The surface this nanobody covers is a short loop and the helices around it, where an exposed phenylalanine sits among charged and polar side chains. It belongs to a DNA-binding Xre family transcriptional regulator from Actinomycetes, possibly a single domain of that protein.

Target: MVELDYVWHLREIMAERGMFSTAELRPLLAARGVDLSPSQVYRLVVDKPERLSLRTLMALLDILGCAMHDLIEPLPARTVGE

Starting nanobody: QVQLQESGGGLVQAGGSLRLSCAASGRTDSIYIVGWFRQAPGTEREFVAAIEWNDGKAYYADSVKGRFTISIDKAKNTVYLQMNSLKPEDTAVYYCAAELEPWADVGWQYWGQGTQVTVSS

A model of the two together, with the target as the first chain:
């Protein structure tokens, strides 16, 4: 049975756009009605979220100008010899 | 506490090359990353490239990949932007900037004064 996991690419996409701080992301989220604290944005950037609202997901895609699969990449949960 | 000074701008024909320098002084041991941005008149400032101070990992905007190379000489506290295959669209004032702490709620804090790059057709 194949079980899917995922890779969270937010940091990489932000880096490609010169964004290396939460100060660059937080106001853009707030402008789209997603009000997160600095620590919440920090965890969103440095951690892999297990729960994510669709509202937050749509805001991120709009801000970054990317497709969902650019941000969340499904992977086979099991990889032998890697 | 960090000061940045750009140099190396000028007038060049399309297809030509320039190398920009960003000399850092002050608390350079505190720098996490140095970046280059550019701004043409009537446009928003655009990210060009960045390099992590300590490990040399580089990042590039799509518009410059394959043409521009960022590098660092830590002995001279200087970051370079080698710009090859220049196009008129690369015409802008180029700024270097520094960020001290990764993923803090403080963006690019320190900026140089800018150096003009003009690419004629």

All structures and outcomes here are computed, and only experiments could confirm them. Residues are numbered sequentially along each chain, without an antibody scheme. Each trial modifies the current lead, initially the starting nanobody, and substitutions are kept only when they produce a new lead.

Q: In CDR3, W108 rests against target F20 and hydrogen-bonds to target E24 and the G18 backbone. What does W108R do?

A: It is predicted to be deleterious, and the complex cannot be placed reliably. Arginine can donate hydrogen bonds, but probably cannot replace the broad ring against F20.

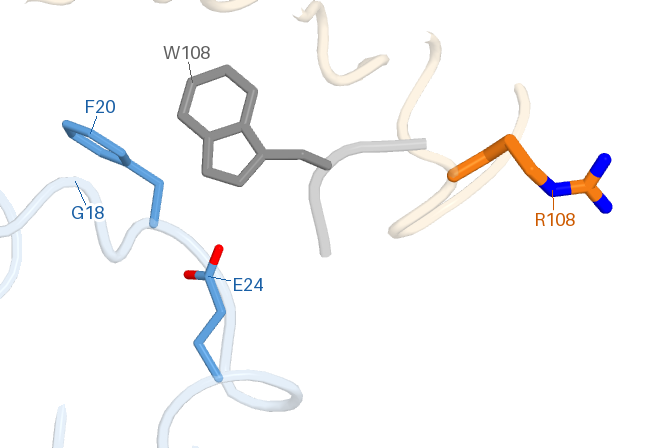
W108R, overlaid on the earlier pose near G18, F20 and E24, with the old side chain gray, the new one orange and target residues blue. These views use one predicted model apiece and draw its polar contacts as dashes; the discussion ignores those that don't recur across predictions.

Q: What about A50N, W103F and D105S together? Binder A50 touches target F20, W103 nestles among R11, M14, M19, F20, S21, Y42, V45 and V46, and D105 engages T22, A23, R26 and P38.

A: The variant is far inferior by the score, with no dependable pose. A smaller ring, lost charge or crowding near F20 could each be responsible.

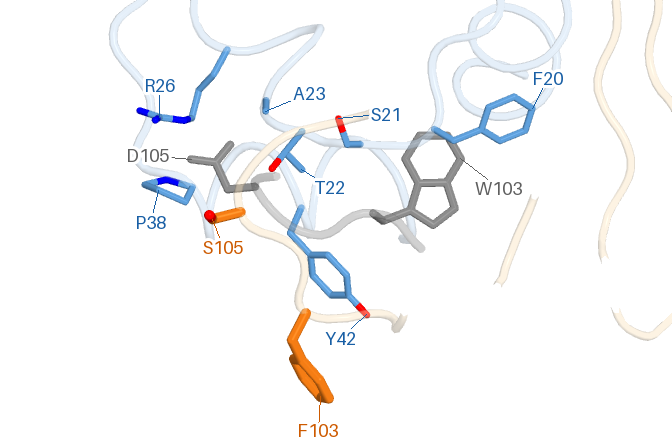
W103F and D105S, overlaid on the earlier pose near F20, T22 and R26.

Q: Y59 in CDR2 lies against target A15 and F20. How does Y59R fare?

A: The prediction is deleterious, and the binding mode becomes uncertain. Despite nearby target glutamates, a positive charge seems a poor exchange for tyrosine's flat surface.

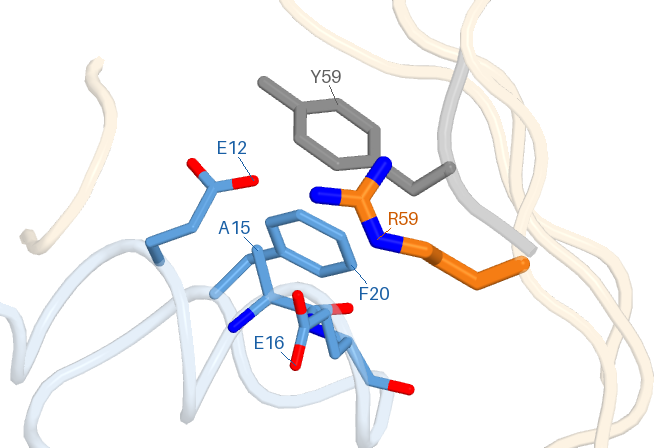
Y59R near E12, A15, E16 and F20.

Q: Binder A104 hydrogen-bonds to target T22 through its backbone, D105 bonds to T22, A23 and R26, and G107 grazes S21 and A23. What follows from A104S, D105Y and G107S?

A: This combination is inferior by the score and yields no trustworthy pose. Losing aspartate's compact hydrogen-bonding group may matter, though no substitution is isolated.

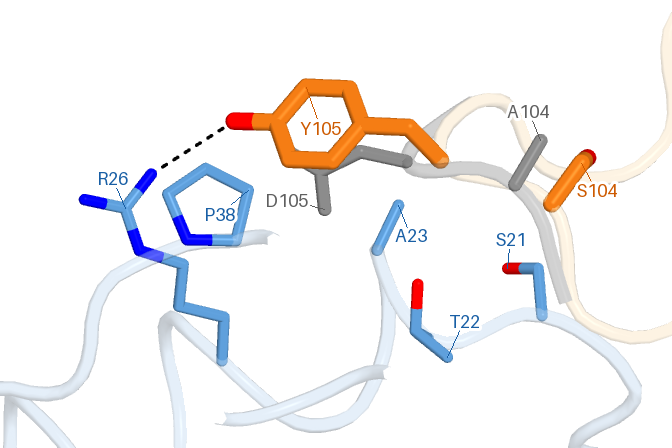
D105Y and A104S near T22, A23 and R26.

Q: Binder N54 has no lasting target contact, E99 touches target F20 near the like-charged E24, and V106 brushes S21 and A23. What happens with N54S, E99L and V106S?

A: Together they are predicted to be neutral. L99 keeps the F20 contact without the repulsion and S106 gains a backbone hydrogen bond to S21, but W103 loses S21 and D105 loses P38. Gains and losses may cancel.

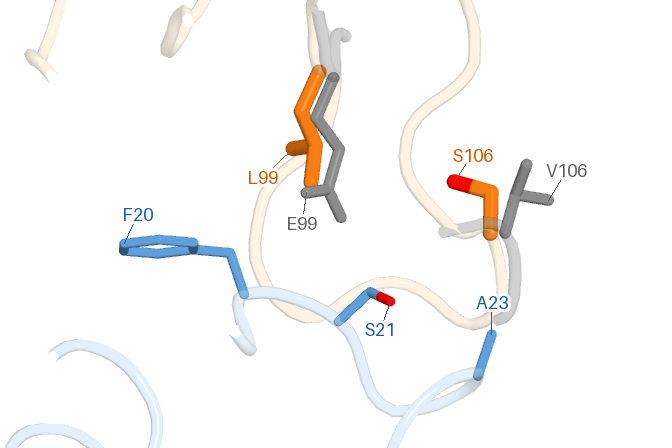
E99L and V106S near F20, S21 and A23.

Q: Suppose E99L comes with I33V and A58T instead? Like E99, I33 in CDR1 touches target F20, while A58 makes no consistent contact.

A: The set is predicted to be strongly beneficial and becomes the current lead. V33 and L99 both meet F20, T58 stays off the target, and contacts from F47 to E16, W103 to S21 and D105 to P38 lapse. Removing a negative charge near E24 plausibly helps, but the previous trial also did that, so E99L cannot take sole credit.

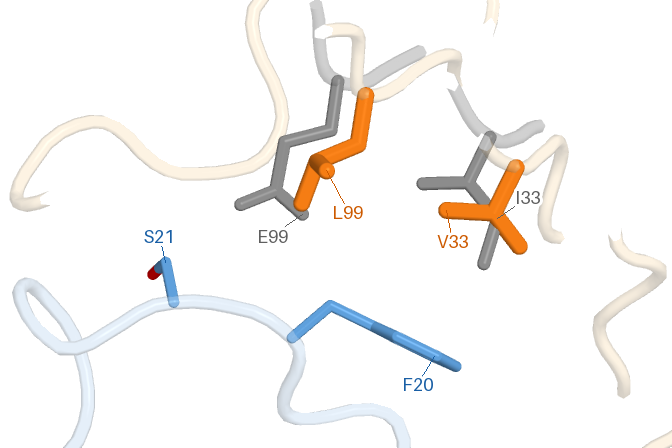
E99L and I33V near F20 and S21.

Q: In the current lead, Y32 of CDR1 leans on target F20. What is the effect of Y32D?

A: It is deleterious in the prediction. D32 makes no lasting contact, probably because a short, charged side chain cannot cover a phenyl ring.

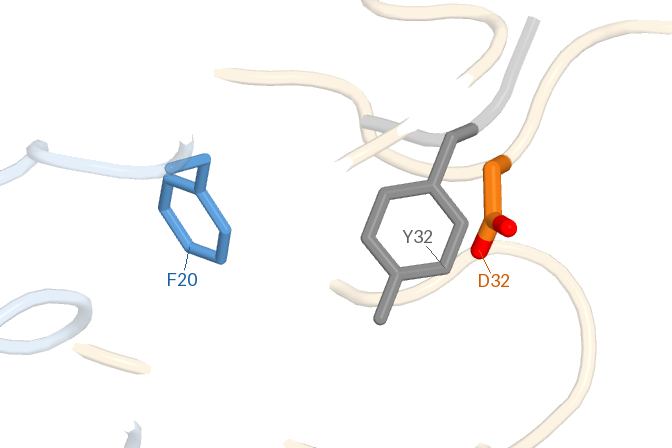
Y32D near F20.

Q: P102 in CDR3 only skims target F20. How does P102D compare?

A: It is inferior by the score. D102 forms a salt bridge with target R11, Y32 also bonds to R11, and the S21 and P38 contacts return. However, W103 loses its backbone hydrogen bond to F20, suggesting that proline helps shape the loop.

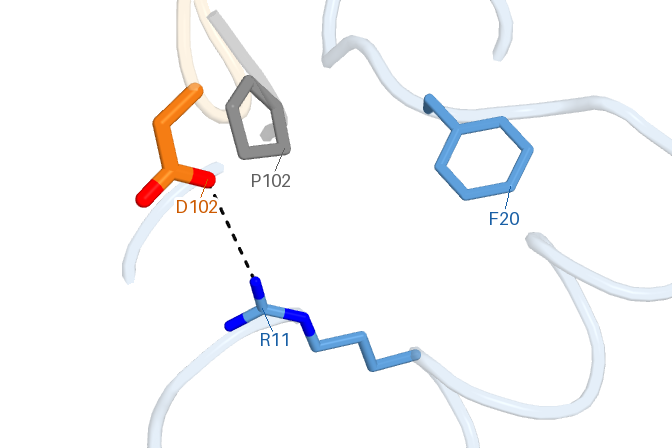
P102D near R11 and F20.

Q: Binder D105 hydrogen-bonds to target T22 and the A23 backbone, and pairs with R26. What does D105L alone do?

A: The substitution is predicted to be deleterious. Leucine only grazes T22 and A23. Although similar in size to aspartate, it lacks the oxygens this polar spot appears to need.

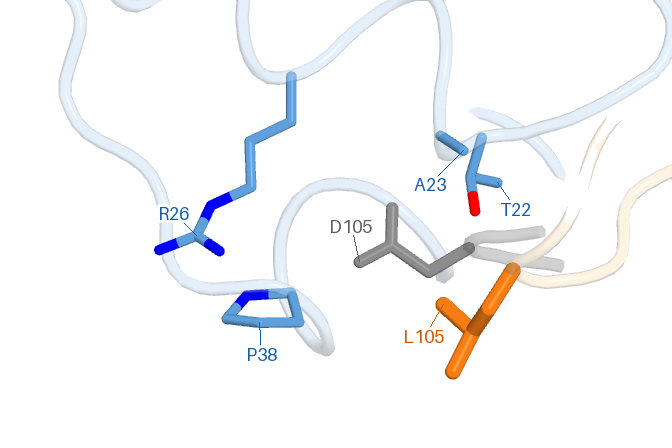
D105L near T22, A23 and R26.

Q: E52 in CDR2 has no stable contact with the target. What comes of E52I?

A: This variant is superior by the score and becomes the current lead. I52 joins the residues around target F20, while binder K57 gains a salt bridge and Y59 a hydrogen bond, both to target E12. Isoleucine likely suits the ring, and removing the acid may ease the approach to E12.

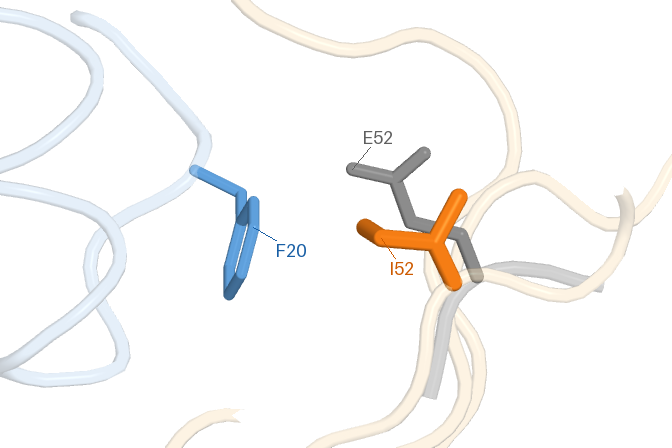
E52I near F20.

Q: Binder D105 now contacts target T22 and A23, hydrogen-bonding to both. What about D105E?

A: It is predicted to be neutral, so aspartate stays. Glutamate gives up those bonds and reaches target P38. Retaining the charge may explain why it is tolerated where leucine is not.

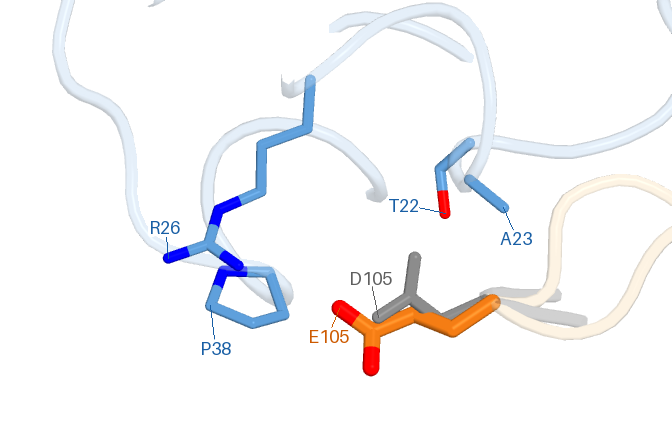
D105E near T22, A23, R26 and P38.

Q: What if D105E, at the T22 and A23 contact, accompanies W103F and G107F? Binder W103 sits among target R11, M14, M19, F20, V45 and V46, and G107 skims S21 and A23.

A: The result is far inferior by the score, with no reliable placement. Since D105E alone is neutral, suspicion falls on shrinking the tryptophan, adding bulk at glycine, or both.

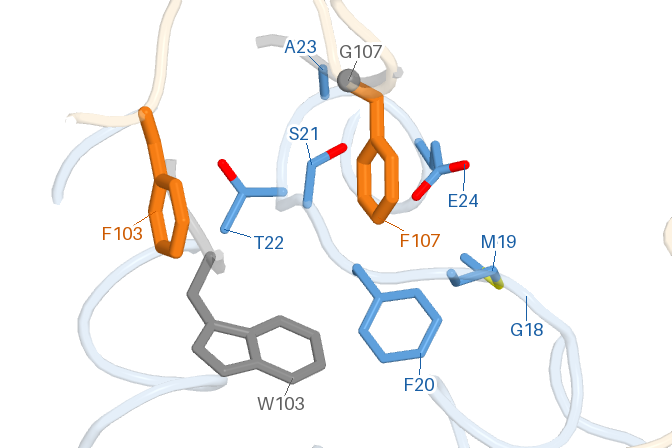
W103F and G107F, overlaid on the earlier pose near M19, F20, S21 and A23.

Q: Binder L99 rests against target F20. How does L99M fare?

A: The predicted effect is deleterious. Methionine touches F20 and S21, but binder Y32 loses F20. The longer, flexible chain may unsettle its neighbors around the ring.

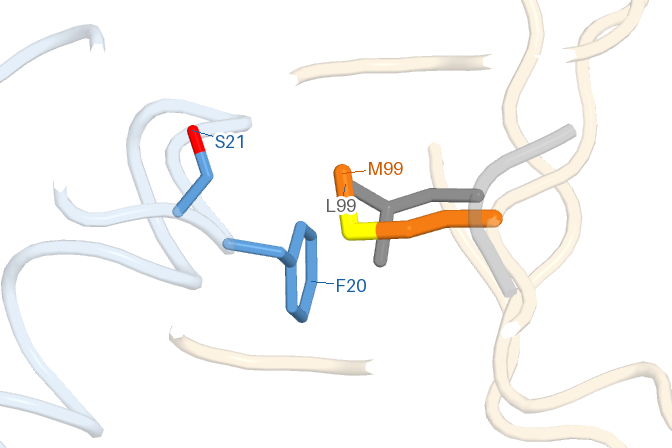
L99M near F20 and S21.

Q: Binder Y59 now hydrogen-bonds to target E12 and lies against A15, E16 and F20. What does Y59H change?

A: By the score, histidine is inferior. It keeps A15 and F20, and binder F47 picks up E16, but both the hydrogen bond and K57's salt bridge to E12 disappear. The smaller ring probably lacks the reach.

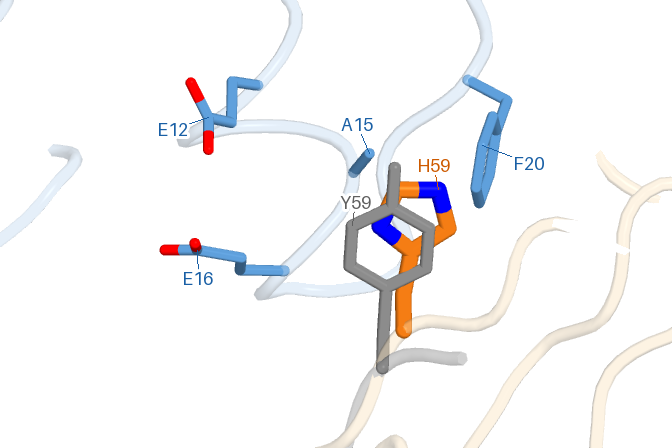
Y59H near E12, A15, E16 and F20.

Q: Binder V106 and G107 lightly touch target S21 and A23, while Q109 has no regular partner. What happens with V106S, G107E and Q109D?

A: The combination is predicted to be deleterious. S106 bonds to S21 through its backbone, but neither new acid engages the target. Y32 loses F20, and the hydrogen bonds from D105 to T22 and W108 to G18 break, perhaps because CDR3 shifts.

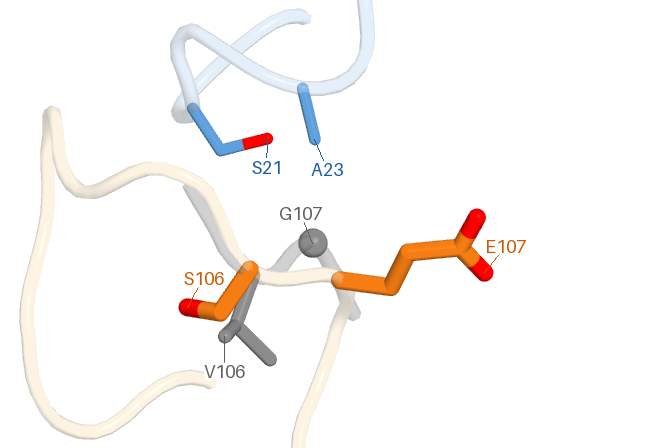
V106S and G107E near S21 and A23.

Q: What does Y59E do to the tyrosine's contacts with target E12, A15, E16 and F20?

A: It is inferior by the score. Glutamate touches A15 and E16 but loses F20 and E12, and K57's salt bridge goes too. Repulsion from E16 likely compounds the loss of the ring.

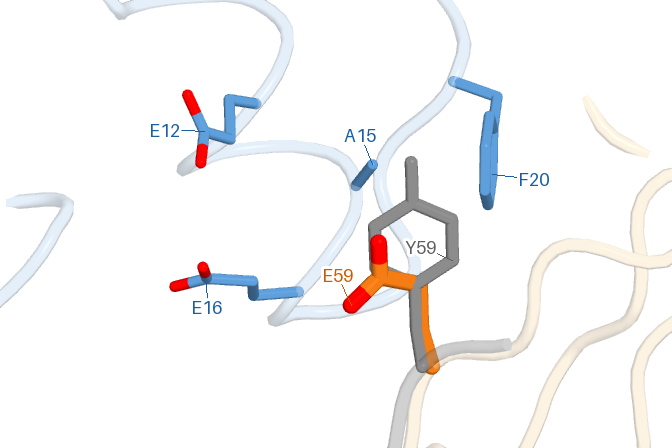
Y59E near E12, A15, E16 and F20.

Q: Binder V33 touches target F20, Y59 spans E12 to F20, and D105 holds T22 and A23. How do V33I, Y59K and D105E fare together?

A: They are predicted to be strongly deleterious, leaving the pose unresolved. Y59K is a suspect given the other replacements there, but restoring isoleucine at 33 may also contribute.

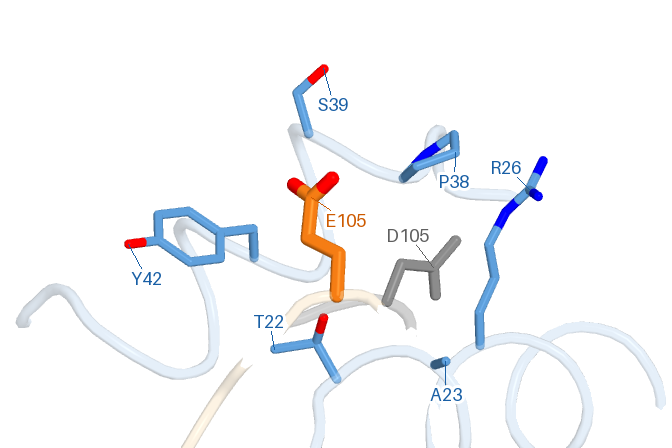
D105E near T22, A23, R26 and P38.

Q: Binder Y32 and I52 both lie against target F20, and P102 grazes it. What results from Y32R, I52F and P102I?

A: The variant is inferior by the score. F52 and I102 both meet F20 and F47 gains E16, but R32 makes no lasting contact. Losing the tyrosine or the proline may outweigh the added nonpolar surface.

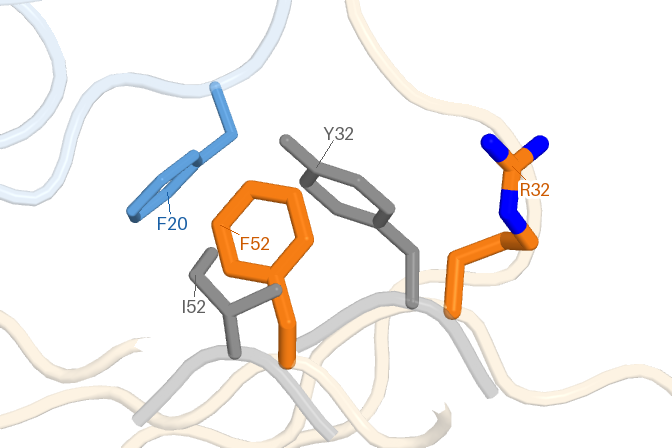
I52F and Y32R near F20.

The best design overall carries I33V, E52I, A58T and E99L. It is far superior to the start by the score, and its predicted interface is moderately confident.

Final nanobody: QVQLQESGGGLVQAGGSLRLSCAASGRTDSIYVVGWFRQAPGTEREFVAAIIWNDGKTYYADSVKGRFTISIDKAKNTVYLQMNSLKPEDTAVYYCAALLEPWADVGWQYWGQGTQVTVSS

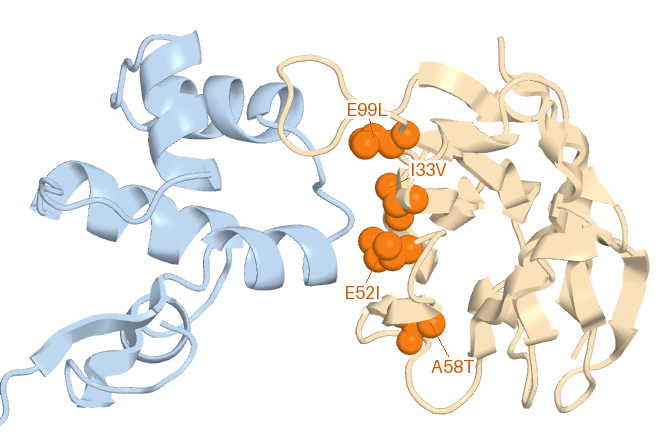
The final complex, with the target pale blue, the binder pale orange and the changed side chains as orange spheres.

The predictions favor a binder that surrounds target F20 with nonpolar and aromatic side chains: Y32, V33, A50, I52, Y59, L99, W103 and W108. Fit matters too, with leucine preferred over methionine at 99. W103 also reaches target M14, M19, V45 and V46 and looks worth keeping, although it is never changed alone.

At the edges, the models favor K57 and Y59 facing target E12, an acidic residue at binder position 105 near T22 and A23, and a CDR3 shape that preserves the backbone hydrogen bonds from W103 to F20 and A104 to T22. They disfavor charged replacements for the rings around F20, any tested change to Y59, and new contacts that cost existing hydrogen bonds along that loop.